# Design review: a minibinder for FAD synthase

A tyrosine stood out at the binding site on FAD synthase from Methanocaldococcus infernus, offering a binder both an aromatic ring to lean on and a partner for hydrogen bonding. This review follows mutations in a helical, 63-residue minibinder directed at that site. All structures and binding effects described here were inferred by computation, and none was observed experimentally.

Target sequence: MKRVVAAGTFDILHPGHYEFLKFAKSLGDELIVIVARDKTVEKIKGRKPIIPEEQRRAMVEALKPVDKAILGSLNNKLEPIIELKPDIIVLGPDQRTFDEEELKRELKKYDLSPKIVRFNKYIKCPFHSSYDIVKEILKRYGGKE

Starting binder sequence: SDESYRILRQYYENDVRRIDKREPLPNGMTADELIKKPEMSAKLDALTRYMAEQVKDPKAFAQ

That tyrosine, the target's Tyr18, met Tyr50 and Gln54 of binder helix 3, while the binder's Leu47 and Met51 covered target Pro15. Binder helix 1 lay across the target's Ile12, Ile50 and Met59. The starting design served as the current lead until a variant surpassed it.

## The contact faces of helices 1 and 3

The first variant combined Asp15Leu and Gln54Phe. Binder Asp15 had rested against target Ile12, while Gln54 had packed against and hydrogen-bonded to target Tyr18, its backbone pairing with that of target Lys64. With both mutations applied, predicted binding was greatly reduced, and the pair was dropped. The variant could not be placed reliably on the target. Phenylalanine cannot reproduce the amide's hydrogen bond, and leucine may have fitted poorly, but their effects could not be separated.

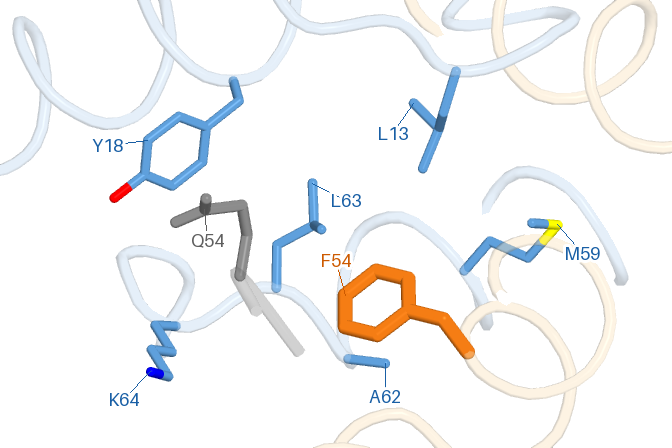
Gln54Phe laid onto the earlier design's pose near target Tyr18, Leu63 and Lys64, with the old side chain gray, the new one orange and target residues blue. Throughout, dashed lines are the polar contacts of just the one model drawn; the discussion ignores those that don't recur across predictions.

Tyr50Ile replaced a binder ring that lay against the target's Pro15 and Tyr18 and hydrogen-bonded to its Glu19. The modelled interaction was essentially undisturbed by the mutation, and Tyr50 stayed. Isoleucine gave up target Tyr18 and Glu19 but kept Pro15 and reached Phe127, so new nonpolar contact may have offset the losses.

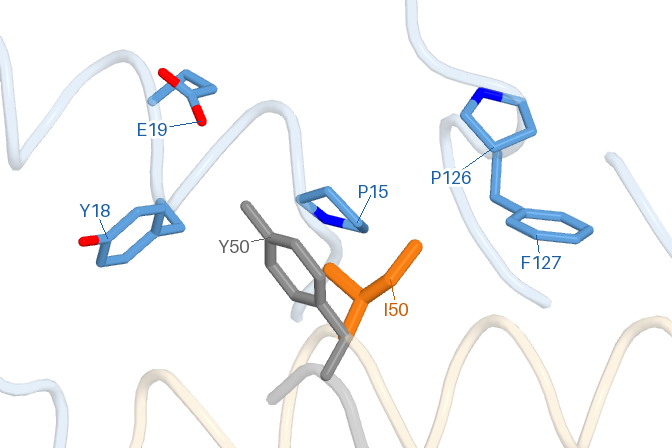
Tyr50Ile beside target Pro15, Tyr18, Glu19 and Phe127.

On helix 1, Arg18Met changed an arginine that leaned on target Ile50 and hydrogen-bonded to target Gln55. The mutation appeared to have no real effect on predicted binding and was not kept. Methionine preserved the Ile50 contact, and binder Lys43 came to touch target Ile137. The arginine's hydrocarbon stem may therefore have mattered more than its polar tip.

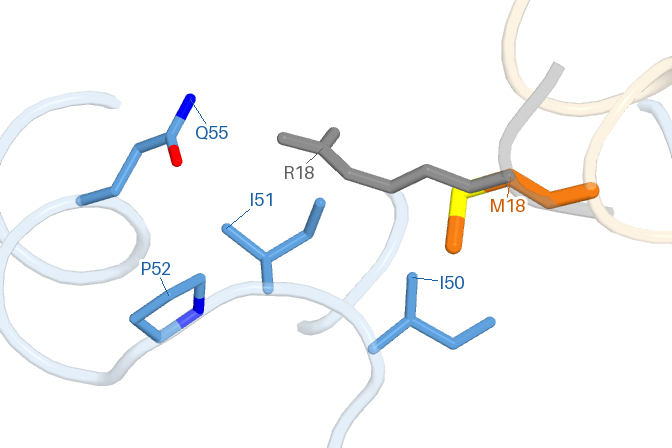
Arg18Met beside target Ile50, Ile51, Pro52 and Gln55.

Lys43Glu and Met51Asn were made together on helix 3. In the current lead, Lys43 had no consistent partner, whereas Met51 covered the target's His14 and Pro15. Our model estimated that the pair sharply diminished binding, and it was discarded. No dependable binding arrangement emerged. Putting a short polar amide where methionine had packed was a plausible cause, although the charge reversal at binder position 43 could also have contributed.

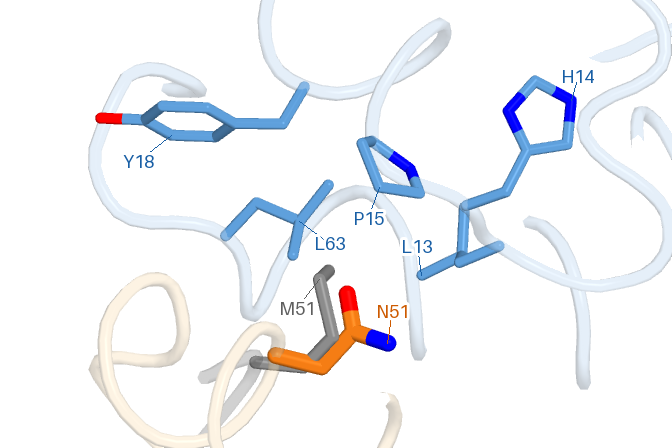
Met51Asn with target Leu13, His14, Pro15 and Tyr18.

Val16Leu enlarged a helix 1 residue that only grazed target Val134. With it applied, binding was predicted to be maintained, and the current lead stood. Leucine found no lasting contact with the target, suggesting that its extra carbon had little to pack against.

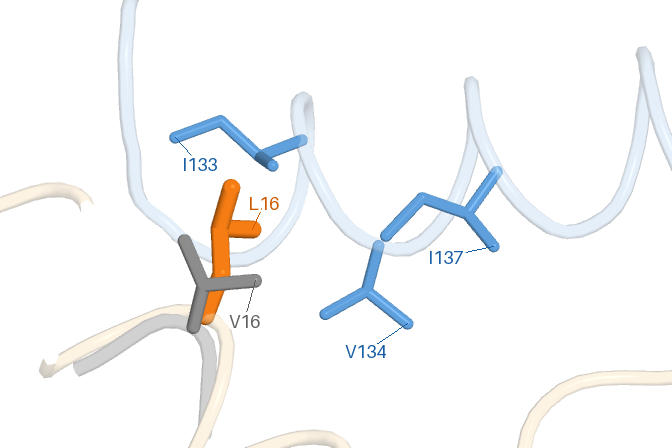
Val16Leu near target Ile133, Val134 and Ile137.

The next variant paired Glu23Tyr, in the loop after helix 1, with Thr48Ser on helix 3. Glu23 had formed a salt bridge with target Arg47, and Thr48 had no regular contact with the target. Due to these mutations, the computed interaction was reinforced, and the variant became the current lead.

Tyrosine both hydrogen-bonded to target Arg47 and packed against it, while binder Ile19 gained contact with target Ile12. An aromatic ring can lie along an arginine while its hydroxyl remains free for polar contact. That made Tyr23 the likelier contributor, since Ser48 still had no steady partner, but neither mutation was tested alone.

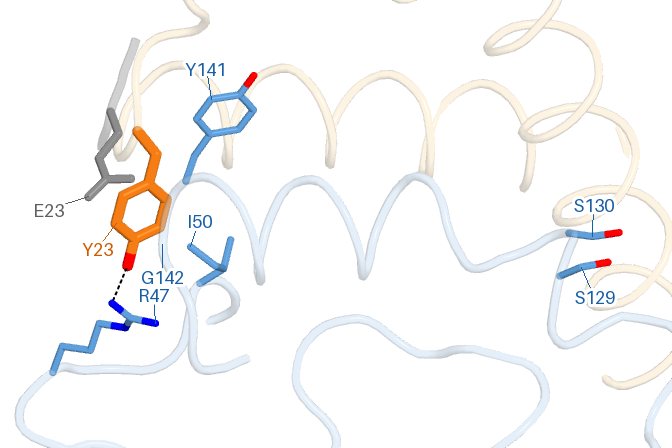
Glu23Tyr with target Arg47, Ile50 and Tyr141.

Asp15Thr changed only the binder aspartate lying against target Ile12. It appeared to improve predicted binding and was carried forward. Threonine kept that contact, and binder Met51 reached target Leu13. The binder's Arg18 also recovered its hydrogen bond to target Gln55, and its Ile19 returned to target Ile50.

A compact, neutral residue probably suited this nonpolar patch better than a carboxylate, which is costly to strip of water. Leucine had also removed the charge, so either size and shape mattered too, or the accompanying Gln54Phe had masked any benefit.

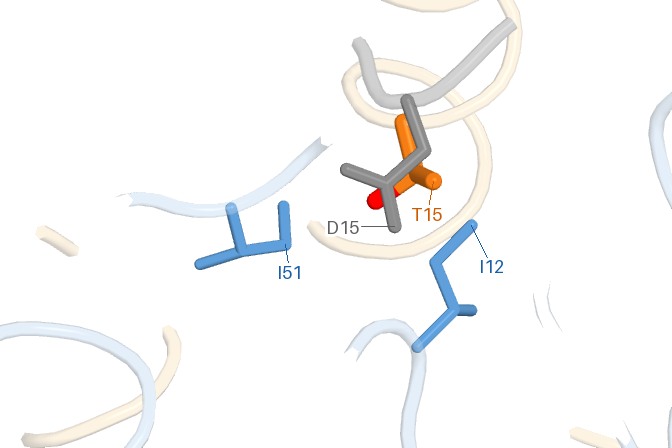
Asp15Thr beside target Ile12 and Ile51.

## Helix 3 and the loop leading into it

Lys43Tyr replaced a binder lysine that by now formed a salt bridge with target Glu136. Our model estimated that it diminished binding, so lysine was retained. The ring lay against the target's Phe127 and Glu136, while binder Tyr50 lost its packing with target Tyr18. The added surface apparently did not repay the loss of the charge pair and the disturbance farther along the helix.

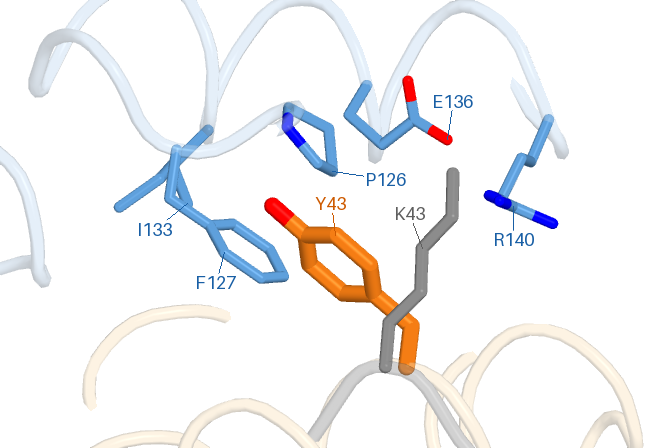
Lys43Tyr with target Phe127, Glu136 and Arg140.

Met40Phe introduced a ring at a binder position with no persistent target contact. With the mutation applied, binding was expected to stay about the same, and it was not adopted. Phenylalanine reached the target's Ile133 and Ile137, and binder Leu47 also met Ile133. The contacts did not explain why this well-matched packing brought no gain.

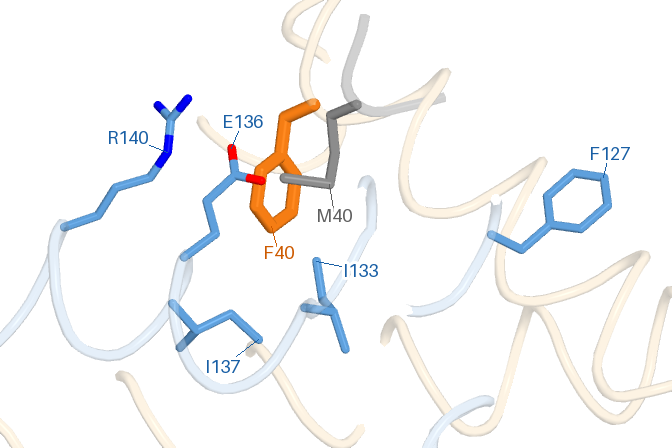
Met40Phe near target Phe127, Ile133 and Ile137.

Lys37Trp and Gln54Trp came as a pair. The loop residue Lys37 had no stable hold on the target, while Gln54 still engaged target Tyr18 and the backbone of target Lys64. Due to the pair, the predicted interaction was severely undermined, and neither mutation was kept.

Binder Trp37 rested on target Arg140. Trp54 preserved the packing and backbone bond at its position but lost the hydrogen bond to target Tyr18, which also lost contact with binder Tyr50. Elsewhere, binder Glu39 approached the like-charged target Glu136, and binder Asp57 gained a backbone bond to target Ala62. Both variants with an aromatic residue at position 54 had fared badly, hinting that the slim, polar glutamine mattered, though each carried a second mutation.

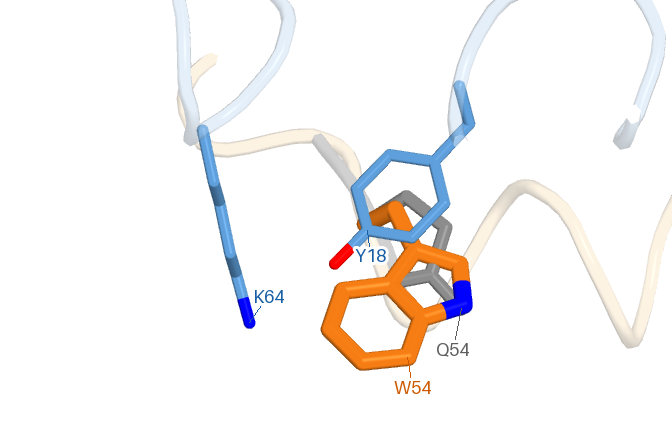
Gln54Trp beside target Tyr18 and Lys64.

Leu47Glu put a charge in place of a binder leucine that sat on target Pro15. It appeared to impair computed binding greatly and was rejected. Glutamate touched the target's His14, Pro15 and Phe127, so it had not simply lost contact. More likely, a carboxylate was unfavorable among these largely nonpolar rings, which offered little to replace its surrounding water.

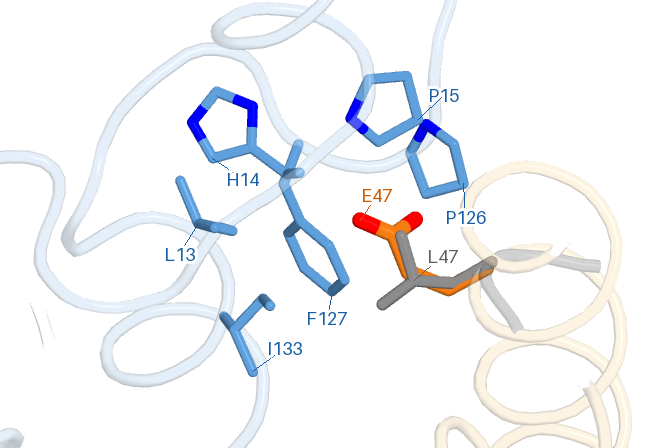
Leu47Glu among target His14, Pro15 and Phe127.

## Around the target's Met59 and Lys64

Tyr11Met exchanged a helix 1 ring that rested against target Met59 for a flexible chain. Our model estimated that it boosted binding, and the variant became the current lead. Met11 kept the same partner, while binder Phe61 gained contact with target Ala62. The slimmer side chain may have let helix 4 settle more closely onto this shared patch.

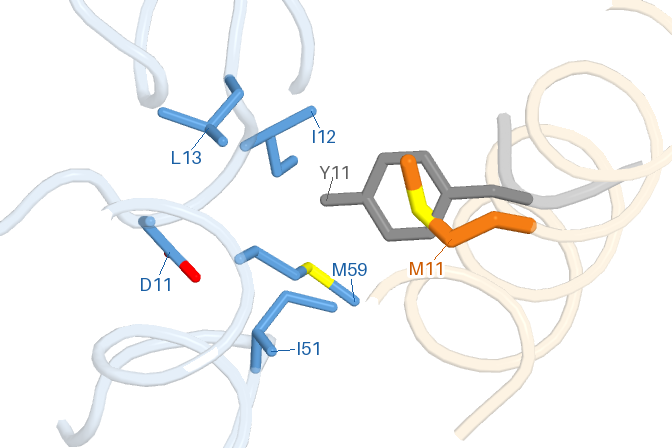
Tyr11Met with target Ile12, Leu13, Ile51 and Met59.

On helix 4, Ala60Glu altered a residue that only brushed the target's Ala58, Met59 and Ala62. With it applied, predicted binding was reduced, and alanine stayed. Glutamate packed against target Ala62, and distant contacts shifted. The binder's Met29 and Leu34 left target Tyr141, and its Glu39 stopped packing against target Arg140, while its Tyr23 and Leu44 reached target Tyr141 and Ile133, respectively. A larger, charged residue at this close approach may have tilted the binder.

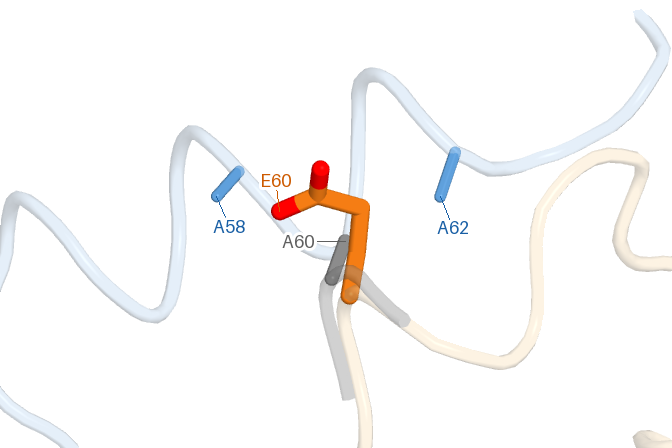
Ala60Glu beside target Ala58 and Ala62.

Glu53Asp shortened a binder residue that hydrogen-bonded to target Lys64 through its backbone. The computed interaction was largely undisturbed by the change, which was not carried forward. That bond survived, as might be expected of a main-chain contact. Elsewhere, binder Gln63 met target Gln55, and binder Arg18 slipped off target Ile51.

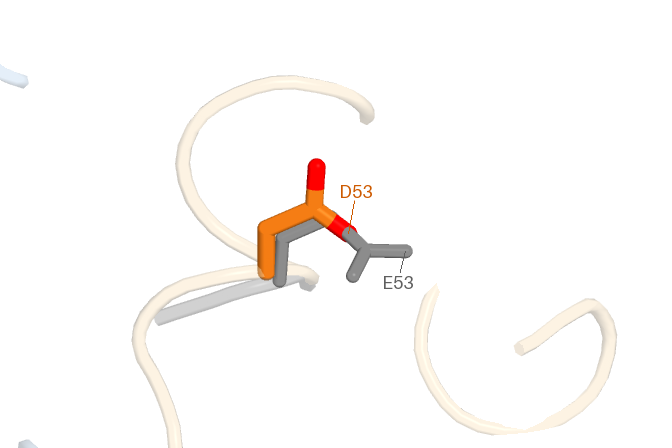
Glu53Asp, with no target residue close enough to be drawn.

## The target's Pro15 patch and C-terminal helix

Leu47Phe changed the binder leucine that now touched both His14 and Pro15 of the target. It appeared to impair modelled binding, and leucine was kept. Phenylalanine held those partners and added target Tyr131, but binder Met51 lost target Leu13. Binder Lys43 also moved away from the like-charged target Arg140, evidently without enough benefit to compensate. Together with the glutamate result, this suggested that position 47 needed both nonpolar character and moderate size.

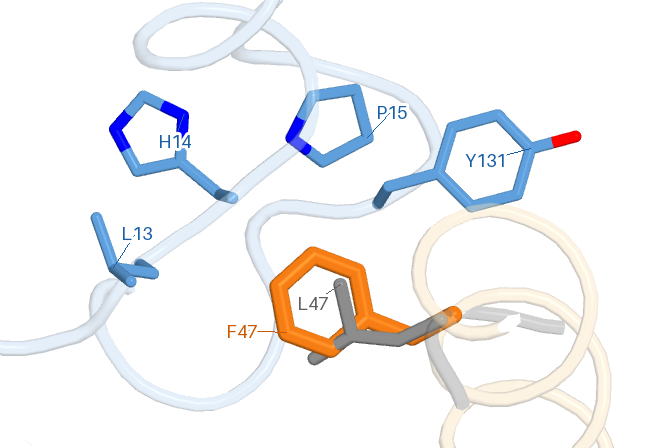
Leu47Phe among target Leu13, His14, Pro15 and Tyr131.

Pro26Ser replaced a binder loop proline lying against the target's Tyr141 and Gly142. Our model estimated that it did not appreciably change binding, and the current lead remained. Serine made no sustained contact, so the proline's packing at this edge probably contributed little.

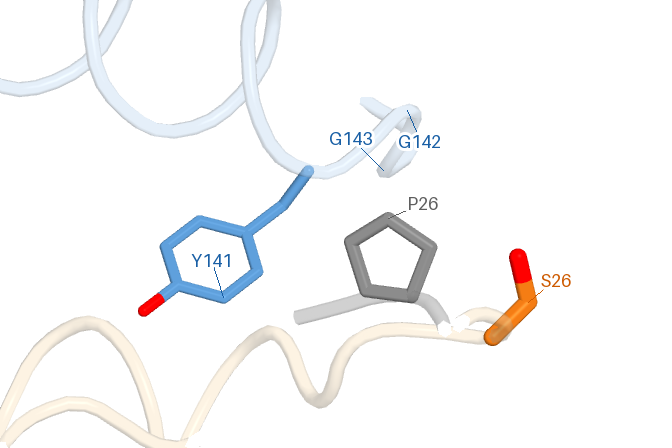
Pro26Ser near target Tyr141, Gly142 and Gly143.

Glu39Trp replaced a binder glutamate that packed against and formed a salt bridge with target Arg140, while also sitting near the negative target Glu136. With it applied, predicted binding was maintained, and glutamate stayed. Tryptophan spread over the target's Glu136, Arg140 and Tyr141, hydrogen-bonding to the last, and binder Ile19 reached target Ile133. Binder Lys43 lost both its bridge to target Glu136 and its unfavorable proximity to Arg140. New packing seemed to have replaced a mixture of attraction and repulsion at roughly equal value.

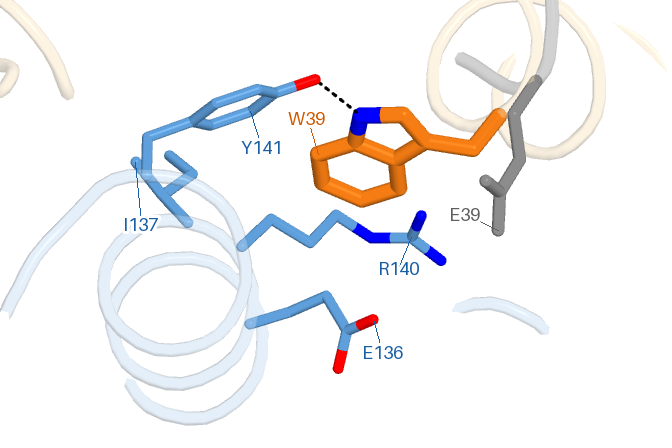
Glu39Trp beside target Glu136, Ile137, Arg140 and Tyr141.

## The interface as a whole

The best design was the lead established by Tyr11Met, which also carried Asp15Thr, Glu23Tyr and Thr48Ser. It was predicted to bind far better than the starting design, with a confidently modelled interface.

Final binder sequence: SDESYRILRQMYENTVRRIDKRYPLPNGMTADELIKKPEMSAKLDALSRYMAEQVKDPKAFAQ

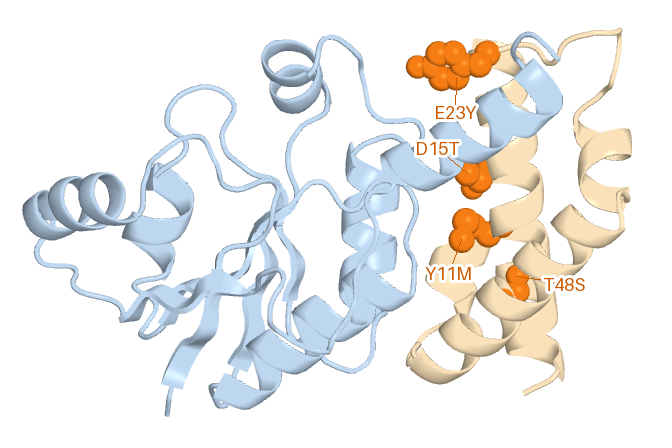
The whole final complex, with the target pale blue, the binder pale orange and the side chains that differ from the start as orange spheres.

The predictions favored uncharged side chains of modest size over the target's Ile12, His14, Pro15 and Met59. On the binder, that meant methionine at 11, threonine at 15 and leucine at 47, supported by Tyr12, Ile19 and Phe61, which were never varied. Methionine at 51 and a glutamine at 54 bonded to target Tyr18 also looked worth preserving, on the evidence of paired mutations. Binder Tyr23 carried the same caveat, and in the final model it lay against target Leu138, so its earlier bond to target Arg47 may not be essential.

The predictions disfavored glutamate at binder positions 47 and 60, aromatic bulk at 47 and probably 54, and trading the Lys43 salt bridge for a tyrosine. Binder positions 16, 18, 26, 39, 40, 50 and 53 each tolerated the one substitution tried. Rings added at 39 and 40 made new contacts without a computed gain, so the models favored a close chemical and steric fit on the central nonpolar surface over extra coverage at its rim.